The starting design is an 82-residue minibinder against HypA, a hydrogenase nickel incorporation protein from Bacillota. Its first strand pairs with an edge strand of the target, extending the sheet, while its first helix lies across one face of that sheet.

Target sequence: MHDTYLLNKIAQSLKELCQEYKLKKIEAFTLVVNHHSHVNEESLREHLEIHSKECIGDALRIKLQREDIEEQTAIIHSLQGETFEL

Starting binder: GRLEITLTYAVKADPNGDNRARGFALVVDLDRGEARREPVAGARNFSEREIRRLARVTERLLRREGIDPDLRALARDALLRQ

Predicted starting complex, target first:
Amino acid sequence: MHDTYLLNKIAQSLKELCQEYKLKKIEAFTLVVNHHSHVNEESLREHLEIHSKECIGDALRIKLQREDIEEQTAIIHSLQGETFEL
Amino acid sequence: GRLEITLTYAVKADPNGDNRARGFALVVDLDRGEARREPVAGARNFSEREIRRLARVTERLLRREGIDPDLRALARDALLRQ
């Protein structure tokens, strides 16, 4: 099956990070997935605009990297955004 | 405040019926020069072997981002301590 389940978890995790760390909008992040993952920047961006739009900045920058990590694993690295707190 | 957050999150079907997610968050506070590892709500821990593998990837990522070597060492220690 395609990586729909992983994409759903990534989207939910971004929303939870926004809430936990009080981010106004996510401006950038790097996503790391397995070399064989079907996740790509286009499908990820489309998925996030549907499922996490409230957390995503209009000029969101995504870097996608592939590493020798397990399948069905993702690293959301260097999540950047302005917080509501000082 | 400025944070860099690395969330490592895995979801996979387990043939033995364990479908629970695994995860951790590494939070690096660039302003304070601090790093801490936090559990991910609703997820179980990675094994020690998995953590060592993920720590190598994470350190490489932090190096690419230009994170100071002393702070990278704190981050590595935070990941491996658990």

Along the binder's strand, I5, L7 and Y9 make backbone hydrogen bonds to the target between A74 and L79. From the binder's helix, L54, V57, L61 and L62 supply packing, while R53, R60 and R64 form salt bridges with target E67 or D68.

All structures and binding outcomes here are predicted, not measured. Each step edits the parent, meaning the best design so far, and is compared with it.

## Step 1: V11K and K12N

Q: After V11K and K12N, does the binder attach better?

A: No, it is predicted to attach less well. In the parent's first strand, V11 rests against target K9 and K12 forms a salt bridge with target E70. The variant has no reliable pose, but placing a positive charge beside K9 and removing E70's partner could both hurt.

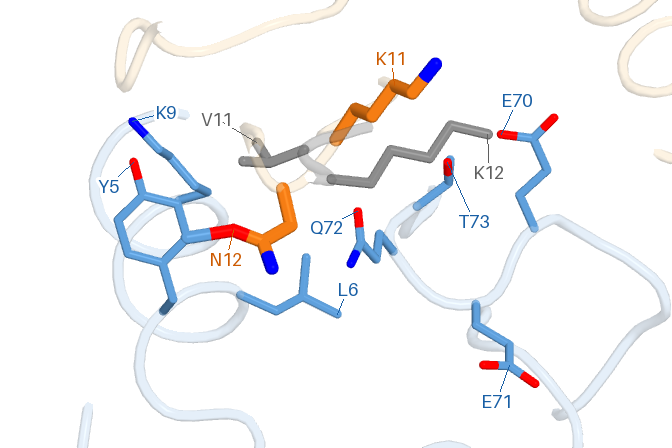
V11K and K12N near target Y5, L6, K9 and E70 to T73, with old side chains gray, new ones orange and target residues blue. Here and below, any dashes link polar atoms that lie close in one sampled model; the text counts only contacts that most of the models share.

## Step 2: E50Q

Q: How does E50Q affect recognition of the target?

A: Predicted recognition is essentially the same. On the binder's helix, glutamine replaces a like-charge encounter with target E70 with a hydrogen bond, and binder A13 gains contact with target Q72. The tidier chemistry brings no clear benefit, so the parent stays.

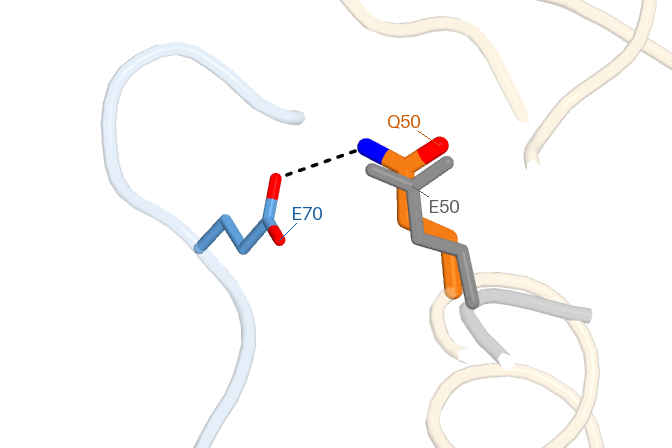
E50Q beside target E70.

## Step 3: E4L and E50Y

Q: Do E4L and E50Y compromise recognition?

A: No, modelled recognition is unaffected. On the binder's strand, leucine gives up a hydrogen bond to target S78 but lies against S78 and Q80. The helix's new tyrosine only grazes target E70. Neither edit is kept.

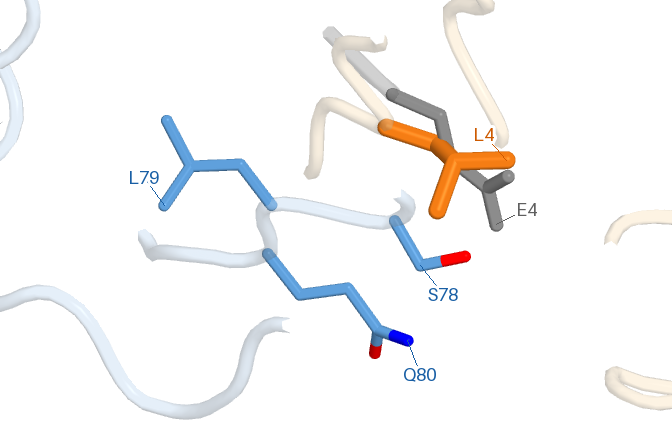
E4L beside target S78, L79 and Q80.

## Step 4: R2D

Q: Does the binder attach better with R2D?

A: No, it is expected to attach about as before, and the parent stays. Early in the binder's strand, an arginine brushing target Q80 becomes an aspartate near the similarly charged target E82. Elsewhere, gains and losses may cancel: binder T8, for example, trades packing against target I75 for a hydrogen bond to H77.

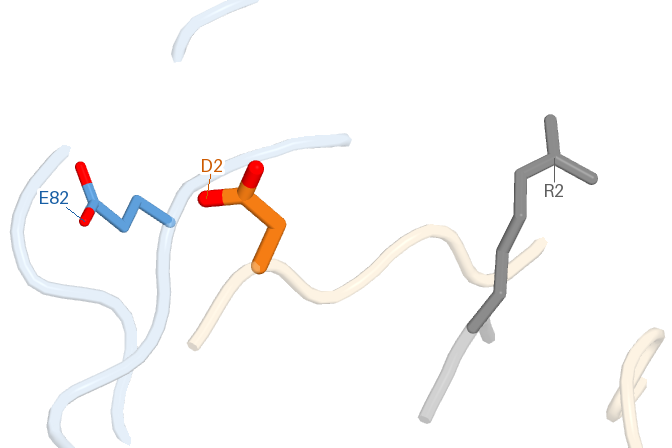
R2D near target E82, with the old binder laid onto the new pose.

## Step 5: E65N

Q: What does E65N do to recognition?

A: Predicted recognition suffers. E65, on the binder's helix, only skims target T30, K63, H77, S78 and Q80. Such light contacts do not explain the loss, and the variant's placement is uncertain.

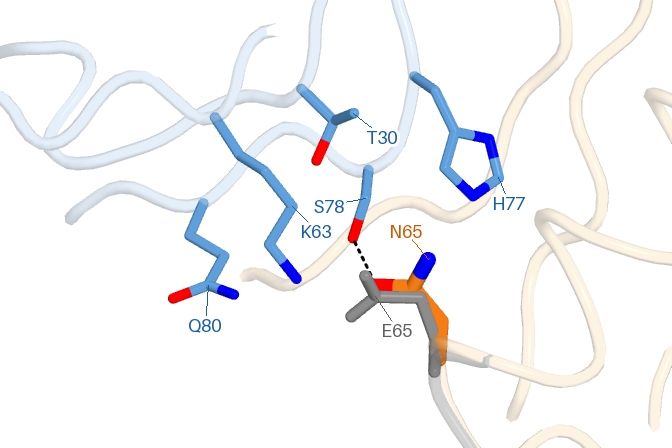
E65N among target T30, K63, H77, S78 and Q80.

## Step 6: L61K

Q: Does L61K compromise recognition?

A: Yes, predicted recognition falls sharply. Binder L61 nestles against V32 and H77 on the target's sheet. With lysine no dependable pose emerges, plausibly because burying a charge in this patch is costly.

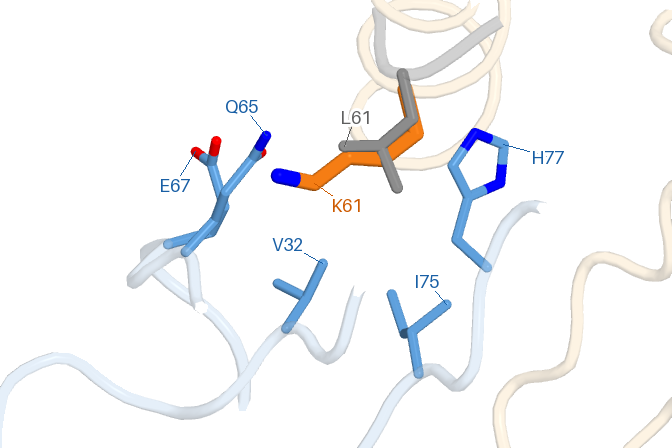
L61K laid onto the parent's pose, near target V32, Q65, E67, I75 and H77.

## Step 7: R60Y and L62W

Q: After R60Y and L62W, is attachment stronger?

A: No, it is predicted to be far weaker, with no settled pose. In the parent's helix, R60 forms a salt bridge with target E67 and L62 touches target H77. The lost charge, the added bulk or both could be responsible.

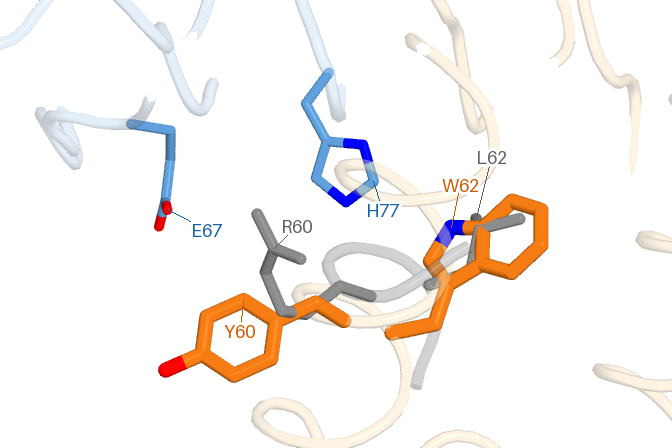
R60Y and L62W beside target E67 and H77.

## Step 8: V11Y and R64H

Q: How do V11Y and R64H affect recognition?

A: Modelled recognition suffers. A large ring replaces the binder's valine beside target K9, and its helix loses an arginine that hydrogen-bonds to target Q65 and pairs with E67. The variant cannot be placed reliably, and the two effects cannot be separated.

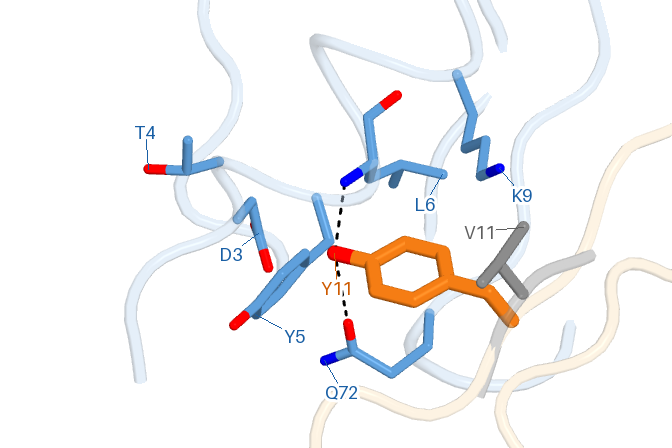
V11Y near target D3 to L6, K9 and Q72.

## Step 9: V11P

Q: Is recognition compromised by V11P?

A: Yes, it is predicted to weaken, and the pose becomes uncertain. Proline lacks the backbone NH used in strand pairing, so it may distort the binder's strand where valine meets target K9.

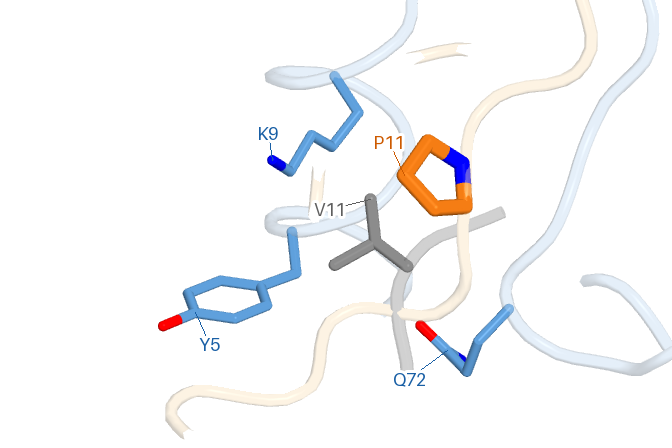
V11P near target Y5, K9 and Q72.

## Step 10: L62F and E65W

Q: Do L62F and E65W make the binder attach better?

A: No, computed attachment is much poorer. Both helix positions lie near target H77, which the parent's L62 contacts directly. Two aromatic rings may crowd this spot, though there is no trustworthy pose to check.

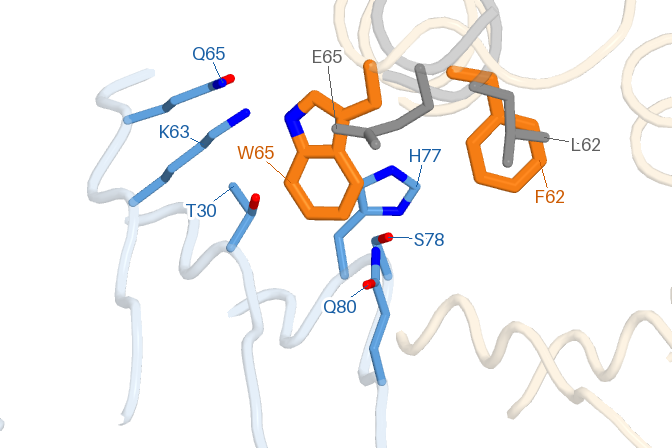
L62F and E65W laid onto the parent's pose, near target T30, K63, Q65, H77, S78 and Q80.

## Step 11: E65H

Q: What is the effect of E65H on recognition?

A: Predicted recognition suffers badly, leaving no clear pose. Histidine, like asparagine, removes the binder's negative charge here without helping. The glutamate's faint contacts do not account for so large a drop.

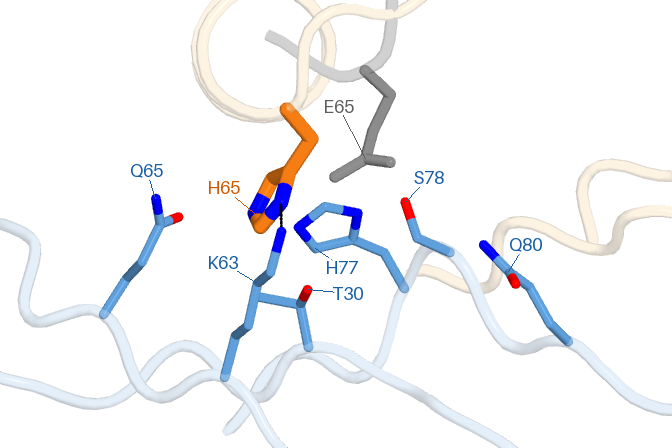
E65H among target T30, K63, Q65, H77, S78 and Q80.

## Step 12: Y9L and V11P

Q: Do Y9L and V11P compromise recognition?

A: Yes, modelled recognition declines and the pose is unresolved. In the parent's strand, Y9 pairs backbones with target A74 and V11 meets target K9. V11P is already unfavorable alone, so this says little about Y9L.

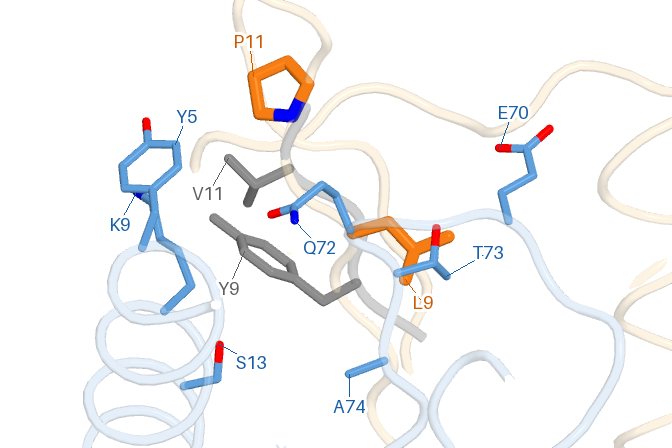
Y9L and V11P laid onto the parent's pose, near target Y5, K9, S13, E70 and Q72 to A74.

## Step 13: V57K

Q: With V57K, does the binder hold on better?

A: No, its predicted hold is far weaker. V57, on the binder's helix, sits against target E67. Lysine might seem a natural partner for that acid, yet no convincing pose results. The site, near target I69 and I75, may need compact nonpolar packing instead.

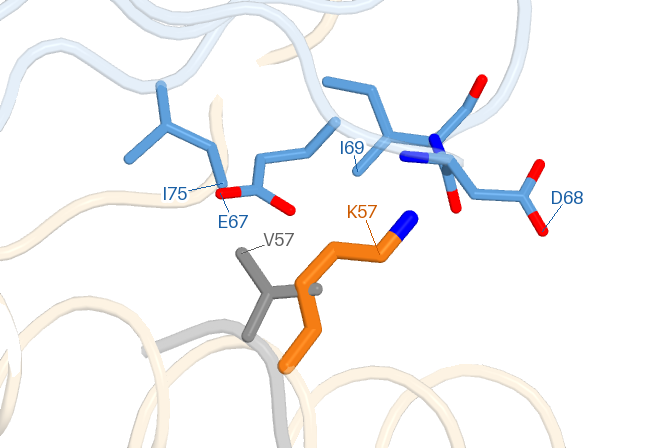
V57K laid onto the parent's pose, near target E67, D68, I69 and I75.

## Step 14: L7V and R53K

Q: How does recognition respond to L7V and R53K?

A: It looks essentially the same in the prediction. On the binder's strand, valine keeps the backbone bond to target I76 but loses packing against L17 and I76. On its helix, lysine loses arginine's salt bridge and hydrogen bond to target D68. Those contacts seem dispensable here, and the parent stays.

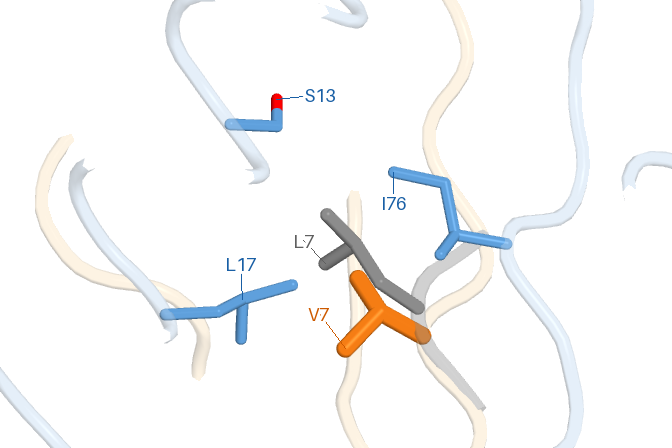
L7V near target S13, L17 and I76.

## Step 15: L61H

Q: Does L61H impair recognition?

A: Yes, predicted recognition drops, though less than with lysine, and the binder's placement is unclear. Both polar replacements fare poorly, suggesting that the patch at target V32 and H77 prefers a hydrophobic partner.

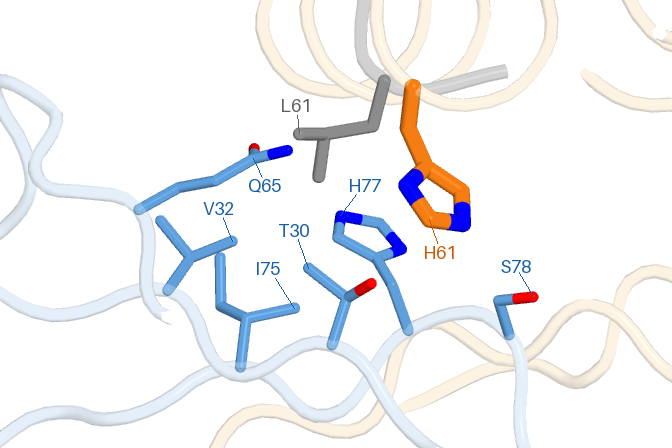
L61H among target T30, V32, Q65, I75, H77 and S78.

## Step 16: E65R

Q: After E65R, does the binder attach better?

A: Yes, it is predicted to attach far better, and this variant becomes the parent. The helix's new arginine only brushes target H77 and S78. Elsewhere, binder L3 gains packing against target L23 and binder L7 gains backbone hydrogen bonding with target H77, hinting that the strand pairing shifts. Binder T6 and T8 lose packing, and R53 loses its hydrogen bond to target D68.

Given the asparagine and histidine results, removing the acid is not enough. Arginine's reach or positive charge may matter, but its direct contacts do not explain the gain.

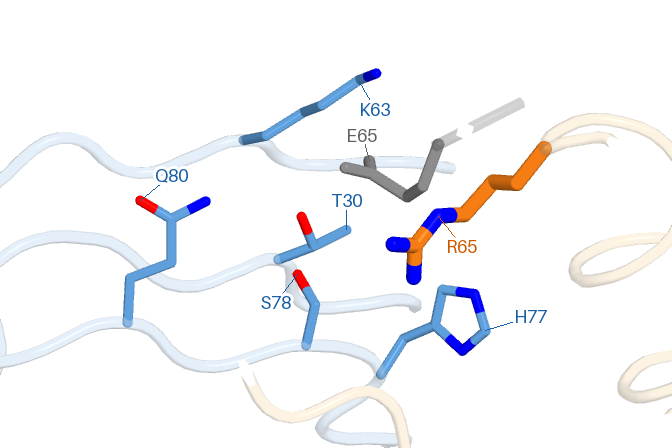
E65R among target T30, K63, H77, S78 and Q80.

## Step 17: N16D and L62F

Q: What do N16D and L62F do to recognition?

A: Computed recognition suffers greatly. Binder loop position 16 makes no lasting target contact before or after, and phenylalanine at 62 still meets target H77. Binder R64 gains a hydrogen bond to target Q65, but binder R20 and R22 lose salt bridges to target E16 and E20, and binder L61 leaves target E67. The ring may nudge the binder out of position, although an indirect effect of N16D is also possible.

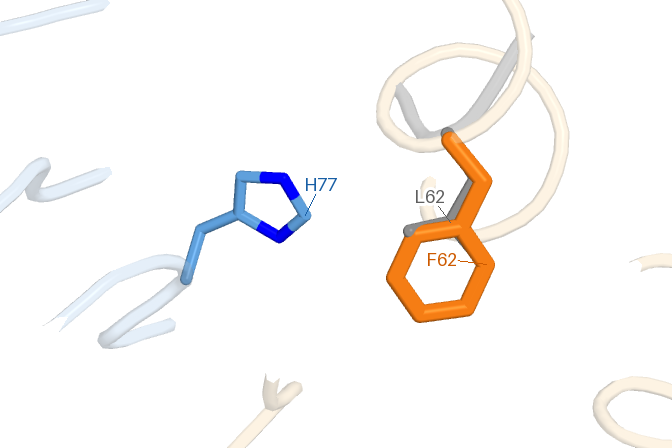
L62F beside target H77.

## Step 18: K12R and G23F

Q: Do K12R and G23F compromise recognition?

A: No, predicted recognition improves, and both edits are kept. Binder K12 rests on target T73, whereas arginine only skims target K9, Q72 and T73. Position 23, in the binder's second strand, has no steady target contact either way. Binder L7 also loses some packing, and Y9 loses a hydrogen bond to target E16, so the contacts do not explain the improvement. Phenylalanine suits strands better than glycine and might steady the fold, but neither edit is tested alone.

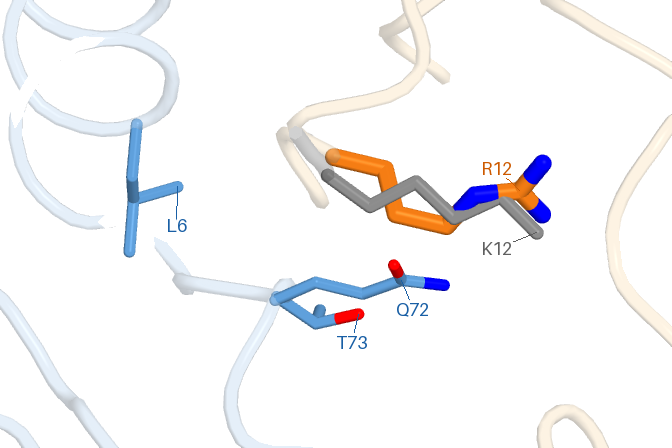
K12R near target L6, Q72 and T73.

## What this target wants

The best design carries K12R, G23F and E65R, and is predicted to bind far better than the start, with a confidently modelled interface.

Final binder: GRLEITLTYAVRADPNGDNRARFFALVVDLDRGEARREPVAGARNFSEREIRRLARVTERLLRRRGIDPDLRALARDALLRQ

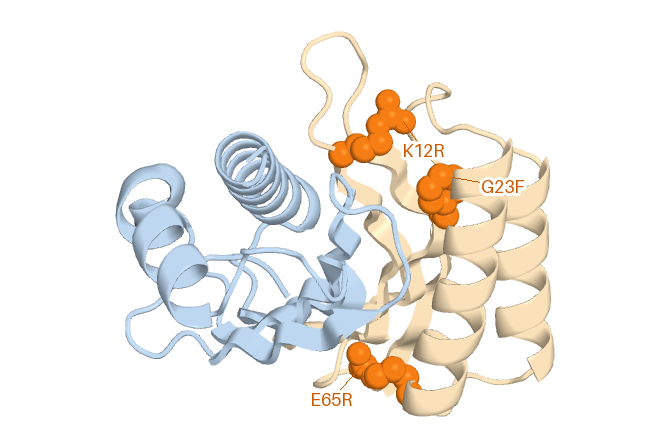
The final complex, with the target pale blue, the binder pale orange and the side chains from K12R, G23F and E65R as orange spheres.

The predictions favor a binder strand that pairs along the target's edge. Binder L3, I5, L7, Y9 and V11 make backbone bonds to target G81, L79, H77, I76 and A74, respectively, while their largely hydrophobic side chains cover the neighboring surface. Binder arginines meet the surrounding target acids: R20 with E16, R22 with E20, and R60 and R64 with E67.

On the binder's helix, the predictions favor nonpolar V57 and L61, with arginine at 65. Positions 2, 4, 7, 50 and 53 tolerate the edits tried on the starting design. The edits to avoid are proline at 11, lysine at 57, lysine or histidine at 61, and asparagine or histidine at 65. Leucine also looks safer than an aromatic ring at 62, though those rings are only tried alongside other edits.